The surface this nanobody covers is a patchwork of loops and strands, with the edge of a helix, on an NTF2 domain-containing protein from Hypocreomycetidae. Every structure and binding effect here is computed, not measured.

Target: MSLPDNDTQVKVSSEAADVFVSNYYQAINNRAALLPFYINSSSRYAIPADISINGAVVATPGDYSQLLEAQGTGAHYEIESFDAHVVNPSFQYGAPEHVQDNARVEKNGGKMSIAVTIMGKVQFGRGRDAPQKMFNETFVLVPNWESMGRNPPRGVKRWLIMSQNFRAL

Starting nanobody: QVQLQESGGGLVQAGGSLRLSCAASAALSSFFLMGWYRQAPGKERAAAAAAFYTGKSGAADSVKGRFTISRDNAKNTVYLQMNSLKPEDTAVYYCAAVQRTGNLKQYWGQGTQVTVSS

The two are predicted to dock like this:
Amino acid sequence: MSLPDNDTQVKVSSEAADVFVSNYYQAINNRAALLPFYINSSSRYAIPADISINGAVVATPGDYSQLLEAQGTGAHYEIESFDAHVVNPSFQYGAPEHVQDNARVEKNGGKMSIAVTIMGKVQFGRGRDAPQKMFNETFVLVPNWESMGRNPPRGVKRWLIMSQNFRAL
Amino acid sequence: QVQLQESGGGLVQAGGSLRLSCAASAALSSFFLMGWYRQAPGKERAAAAAAFYTGKSGAADSVKGRFTISRDNAKNTVYLQMNSLKPEDTAVYYCAAVQRTGNLKQYWGQGTQVTVSS
């Protein structure tokens, strides 16, 4: 009913993707905790994110961190390009009642689900001769409903990963 | 338009079990995820359990180990097996689904009452 217009959808999804991609791959490269990026950190969804890395199911963000650590200290992820588009402009799955009927949040694009598609490369080791692989990664981002209270926790992410698919090329 | 219809609610003594069903009007493979929310008297609707179409599932901490979600693809039906029920599990239980094709549109059932007596 109060769907965001097309300009709002483009603006909000582009901003969400910019922030997400920057922060997520910085965390990857710095071996920082990944849990805060995933729906696993929210009680509103009651399901761990669906994580697929080169066709293998990864049970938790912590398990993914272990997989990344196994690549060694020289692995570095570099983003070449990304694109974002709104999948559902009114995604209310898991939304609390105070958000469900909030037309302002909906009209401002706060209840969107967003697909982010990334092209990048992973460099293994140091030096100009270090092996590289191109990769594609796709995320489905959904609202962090817990970020929408009057006093959200400091540093809480606005958008969370519900689904992730990584493919090395 | 997808329709979801819950059944299997009722009155049960503490420690007992119930199995809820959610019949969908579309093949289960058409859904990105399906799940169960519940609303206790005077409380907000809260997540109980969910499963992705890939088979990965989860449950809220308050019901982990007691509630299990499963499916029967031939009957287009998702189940919530509720074991070791407690009075605090008393709620209206809602089936929810997110469509995989198209725009991840969500659908809700009408709800089924579960009452756990002490």

Numbering runs sequentially along each chain, not by an antibody scheme. Swaps are always in the binder, and each variant is compared with the current lead, initially the starting nanobody.

Q: Is the variant with L33→H, A50→Q and F52→L predicted to weaken or strengthen association with the target?

A: Weaken it greatly. In the lead, L33 in CDR1 rests on target Y93 and M162, while in CDR2, A50 meets target I47 and F52 spans target I47, A49, D50 and M162. The variant has no reliable pose, perhaps because two polar groups and a smaller side chain spoil this largely greasy patch.

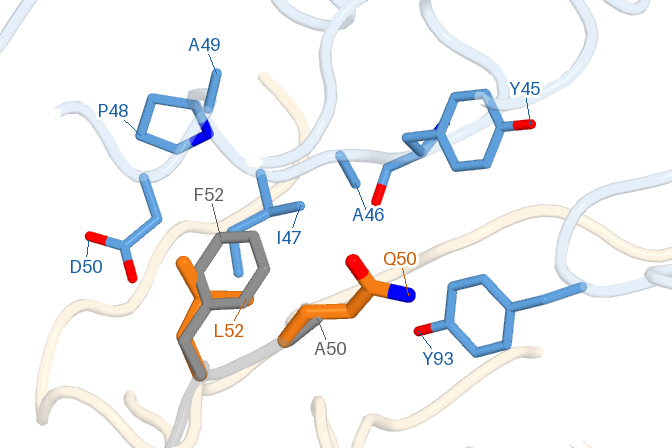
F52→L and A50→Q laid onto the lead's pose near target I47, D50 and Y93, with old side chains gray, new ones orange and target residues blue. These views use one predicted model apiece and draw its polar contacts as dashes; the text counts only contacts that most of the models share.

Q: Would the S57→V, N103→V variant be expected to bind less well than the current lead?

A: Yes, less well. Position 57 only grazes target I47 and P48 either way. In CDR3, N103 makes a backbone hydrogen bond to target N88 that V103 lacks, possibly because branched valine shifts the loop.

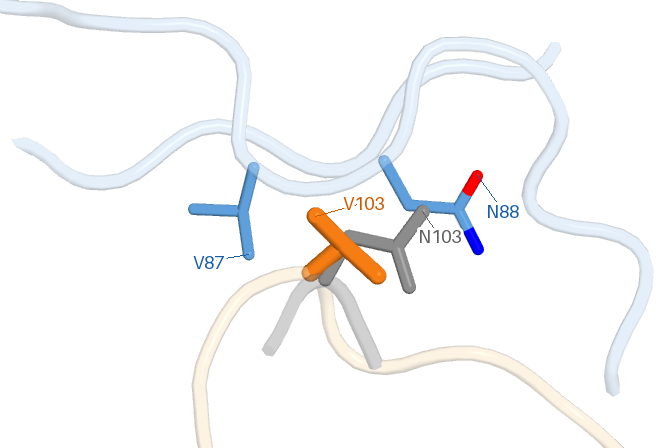
N103→V beside target V87 and N88.

Q: Is Y53→Q with T54→N a neutral change for predicted binding?

A: No, it is beneficial, and this becomes the current lead. In CDR2, neither residue at 53 holds a steady contact, and N54 hydrogen-bonds to target D50 just as threonine did. Binder L104 gains target F91 while two other packing contacts fade, so the contacts offer no clear explanation.

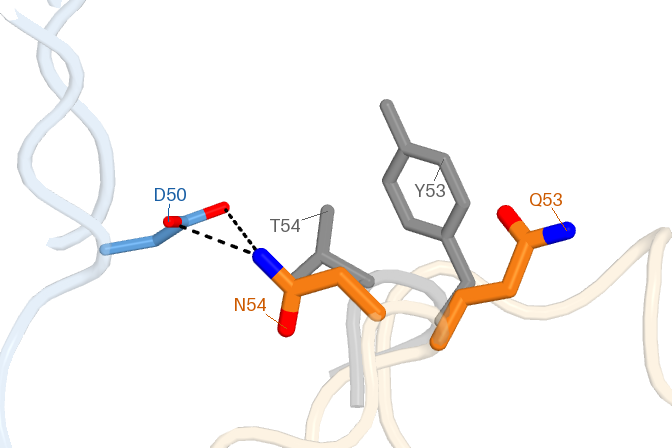
T54→N and Y53→Q with target D50.

Q: Imagine a binder differing from the current lead only by A96→F and L104→W. How would its predicted affinity compare?

A: Much lower. In CDR3, A96 sits against target Y93, and L104 lies on target V87 and F91, its backbone bonding to target N88. No convincing pose emerges with the two large rings, suggesting that at least one is too bulky.

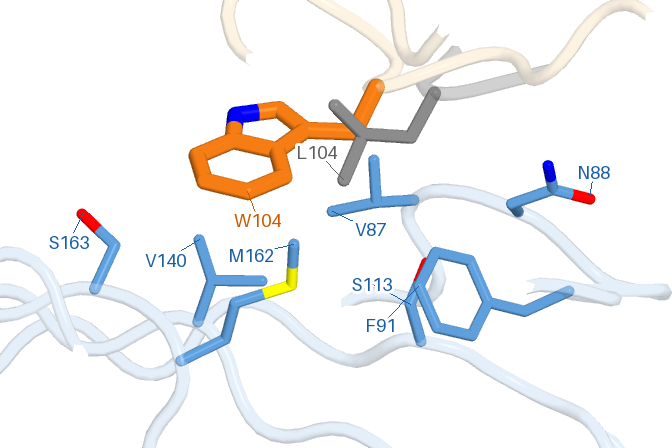
L104→W near target V87, N88 and F91.

Q: Can the variant with L33→M, K56→N and G58→L out-bind the current lead in the model?

A: No, it falls far short, with no dependable pose. The binder's K56 lies along target P48 and A59 and hydrogen-bonds to the backbone of target A49, V58 and A59, a reach asparagine probably lacks. The variant also alters L33 and adds bulk where G58 skims target A46 to P48.

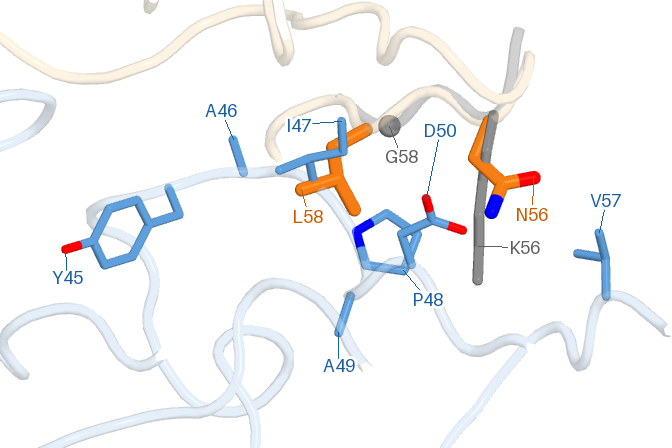
K56→N and G58→L laid onto the lead's pose near target A46, P48 and A49.

Q: Do L33→I, G58→Q and V98→P together weaken or strengthen the modelled association?

A: They weaken it sharply, leaving the pose uncertain. L33 and CDR3's V98 both contact target Y93, with V98 also meeting target F91. Isoleucine branches closer to the backbone, proline constrains the loop, and glutamine may crowd glycine's spot; any of these could be responsible.

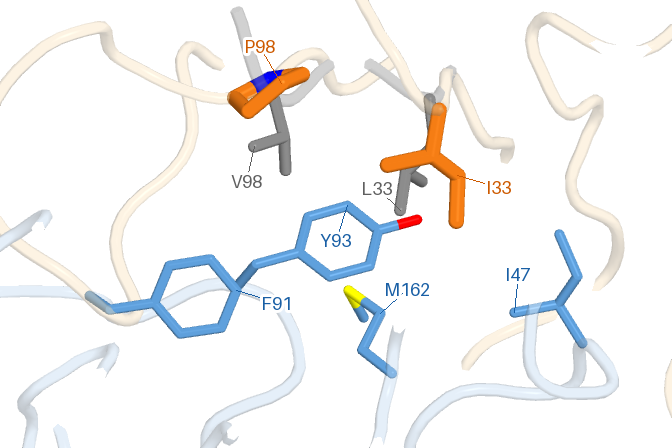
L33→I and V98→P laid onto the lead's pose near target F91, Y93 and M162.

Q: Would the variant with L33→Y, G58→T and A59→L be predicted to bind less well than the current lead?

A: Yes, far less well, and it cannot be placed with confidence. The binder's A59 pairs backbone to backbone with target A46, and enlarging both it and G58 may obstruct that close approach. Tyrosine may also overfill leucine's place against target Y93 and M162.

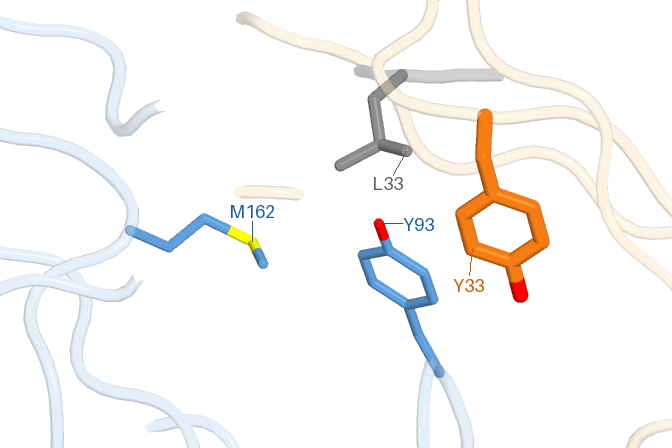
L33→Y beside target Y93 and M162.

Q: Is G35→T with F52→N neutral as far as computed binding goes?

A: No, it is highly detrimental, and no trustworthy pose results. Small, polar asparagine is unlikely to replace F52's broad contact with target I47 and M162. Threonine also adds a side chain where CDR1's G35 just brushes target Y93.

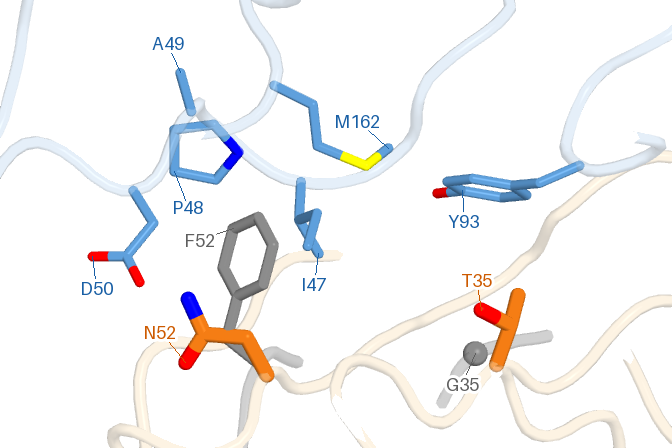
F52→N and G35→T near target I47, Y93 and M162.

Q: Picture the current lead with F32→Y, G58→D and K105→Y. How would its predicted affinity compare?

A: Far lower. In the lead, F32 in CDR1 leans on target M162 and S163, while G58 and CDR3's K105 hardly touch the target. A charge at 58 may be costly so near target I47, but without a credible pose the cause stays open.

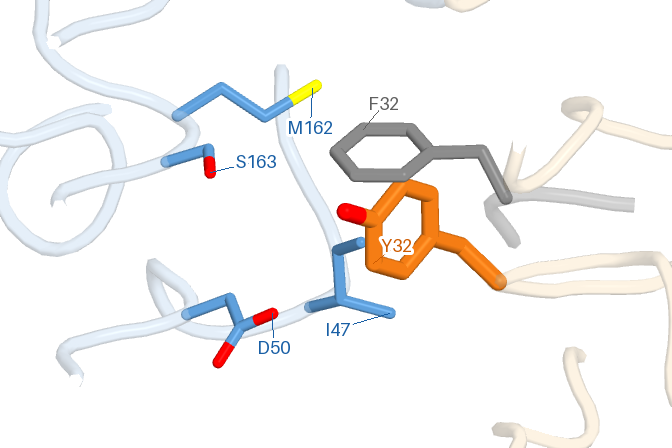
F32→Y near target D50, M162 and S163.

Q: Can the F32→S, F52→V variant be expected to out-bind the current lead?

A: No, it trails badly. S32 holds no steady contact, and V52 keeps only target I47. The pose shifts, with binder L33 leaving target M162 and framework Y37 leaving target Y93 and G94. The two rings seem to help hold the binder in position.

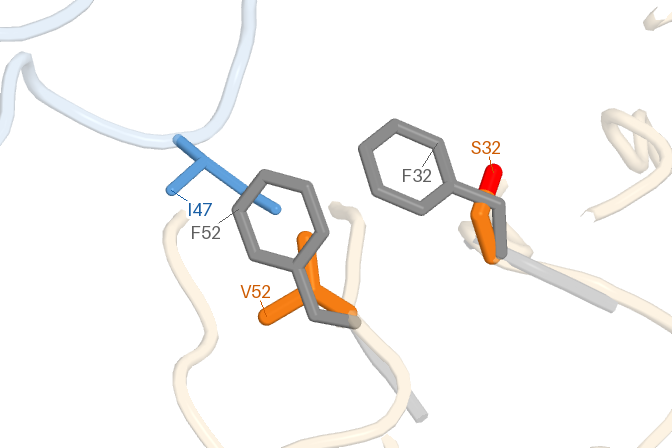
F52→V and F32→S near target I47, with the old binder laid onto the new pose.

Q: Does F52→L with S57→P weaken or strengthen the predicted association?

A: It weakens it. L52 retains only target I47, while proline grazes the same residues as serine. The pose moves and binder F32 and L33 both lose target M162, which a new salt bridge from binder R45 to target E97 apparently cannot offset.

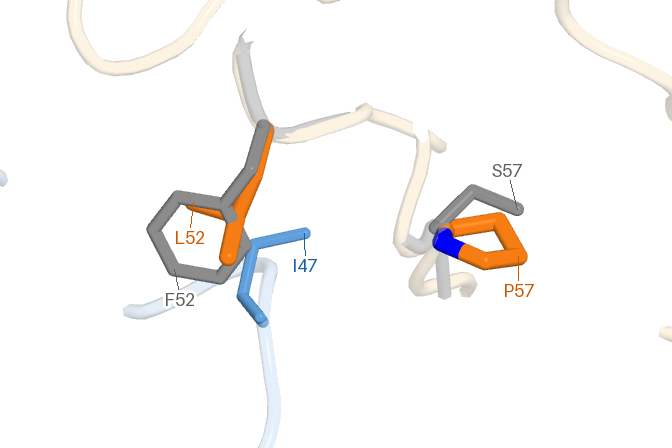
F52→L and S57→P near target I47, with the old binder laid onto the new pose.

Q: Would the variant with F52→W, K105→D and Q106→E bind less well in the model?

A: Yes, less well. W52 keeps phenylalanine's contacts and adds a hydrogen bond to the backbone of target P48. In CDR3, position 105 still only brushes target N88, and E106 trades target N88, S90 and F91 for Y93 while keeping Q92. Binder L33 loses target M162 and L104 loses target F91, so the larger ring may be displacing other contacts.

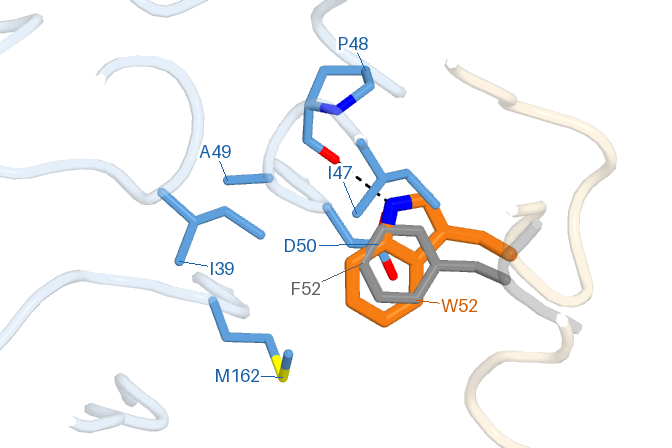
F52→W among target I47, P48, D50 and M162.

Q: Is the combination of L33→F, K56→M and L104→Q predicted to be neutral?

A: No, it is severely detrimental, with no settled pose. Methionine has roughly lysine's length but cannot donate its hydrogen bonds to the target backbone. Meanwhile, position 33 grows bulkier, and 104 turns polar against target V87 and F91.

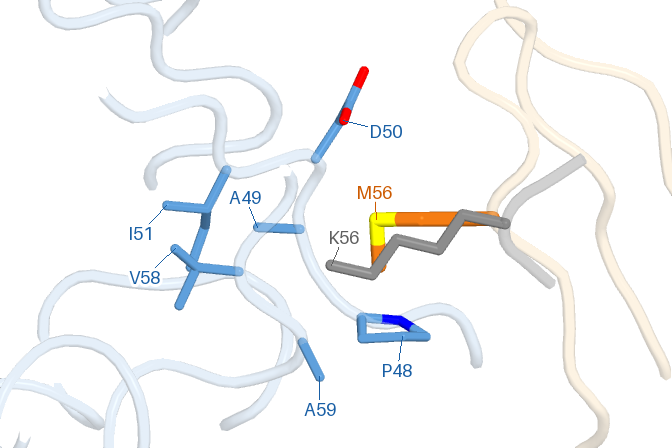
K56→M laid onto the lead's pose near target A49, V58 and A59.

Q: Suppose only F32→W, M34→V and Q99→R separate a variant from the current lead. How would its computed affinity compare?

A: Higher, and it takes over as the current lead. W32 keeps target M162 and S163 and extends to target V140, plausibly covering more nonpolar surface. V34 now skims target Y93, position 99 still has no steady contact, and framework E44 gains a hydrogen bond to target H98. No swap can claim the gain alone.

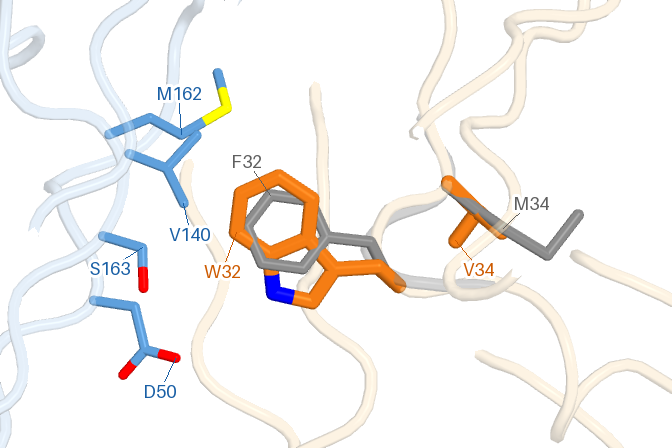
F32→W and M34→V with target V140, M162 and S163.

Q: Can the variant with L28→V, K105→D and Q106→E out-bind the current lead, as predicted?

A: Yes, it can, and it becomes the current lead. Neither V28 in CDR1 nor D105 has a steady contact. E106 stays against target F91 and Q92, exchanging hydrogen bonds to target N88 and S90 for one to the backbone of target Y93. Binder R100 gains a hydrogen bond to target S163, L104 pairs backbones with target V87, and W108 meets target Y93, although W32 loses target V140 and both V98 and L104 lose target F91. CDR3 appears to resettle favorably. The same swaps at 105 and 106 lost alongside F52→W, hinting that the tryptophan was the problem, though the backgrounds differ.

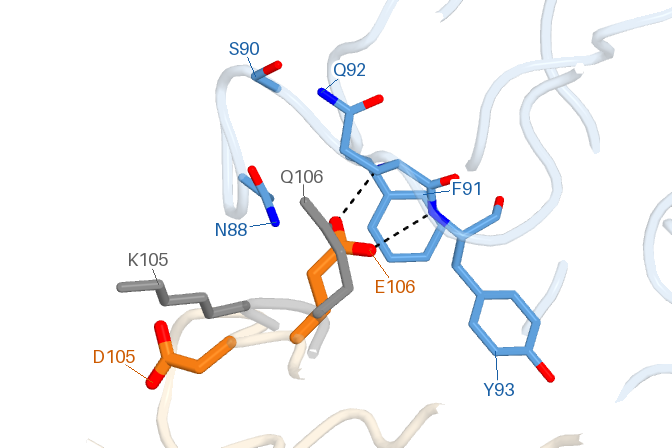
Q106→E and K105→D beside target N88, F91, Q92 and Y93.

Q: Is A50→D with F52→Y expected to weaken or strengthen the association?

A: Weaken it greatly. The binder's new aspartate hydrogen-bonds to target Y93, and Y52 bonds to the backbone of target P48, D50 and M162. However, Y52 no longer packs against that methionine, and binder Y37 and A59 lose their bonds to the backbones of target R44 and A46. Burying a charge beside target I47 may cost more than the new bonds repay.

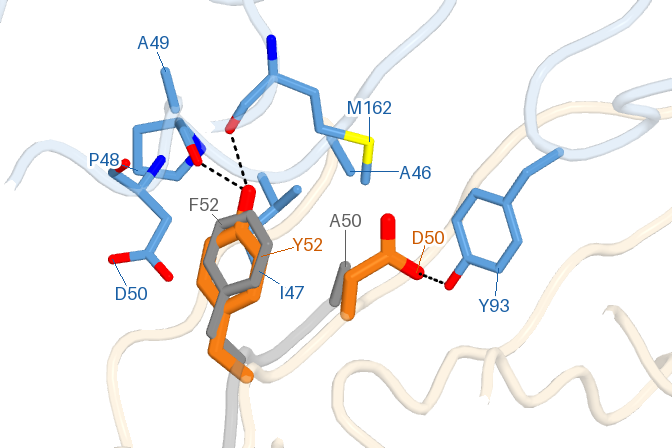
F52→Y and A50→D among target I47, D50, Y93 and M162.

The best design overall carries L28→V, F32→W, M34→V, Y53→Q, T54→N, Q99→R, K105→D and Q106→E. It has a confidently modelled interface and is predicted to bind far better than the starting nanobody.

Final nanobody: QVQLQESGGGLVQAGGSLRLSCAASAAVSSFWLVGWYRQAPGKERAAAAAAFQNGKSGAADSVKGRFTISRDNAKNTVYLQMNSLKPEDTAVYYCAAVRRTGNLDEYWGQGTQVTVSS

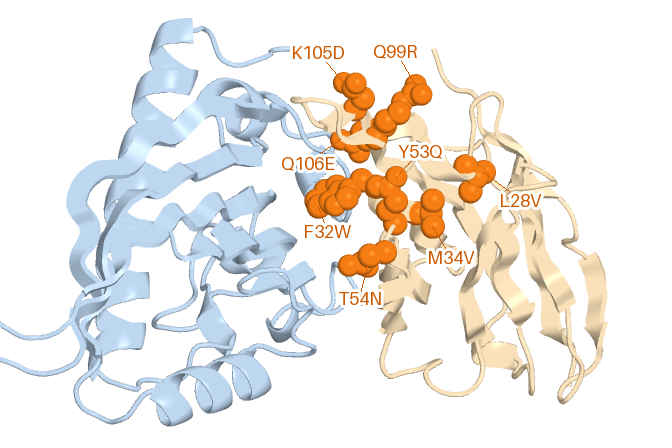
The final complex, target pale blue and binder pale orange, with side chains that differ from the start as orange spheres.

The predictions favor a snug nonpolar core over target I47, Y93 and M162: tryptophan or phenylalanine at binder position 32, leucine at 33, phenylalanine at 52, and small alanines at 50 and 96. Around it, they favor lysine at 56 reaching the target backbone, asparagine or threonine at 54 bonding to target D50, leucine at 104 on target V87, and glutamate or glutamine at 106 along target Q92.

Every variant that replaced the binder's L33, A50, F52, K56, G58 or L104 fared worse, although these swaps always came with others. The predictions therefore argue against shrinking the core's rings, crowding its small residues, or trading nonpolar packing for extra hydrogen bonds.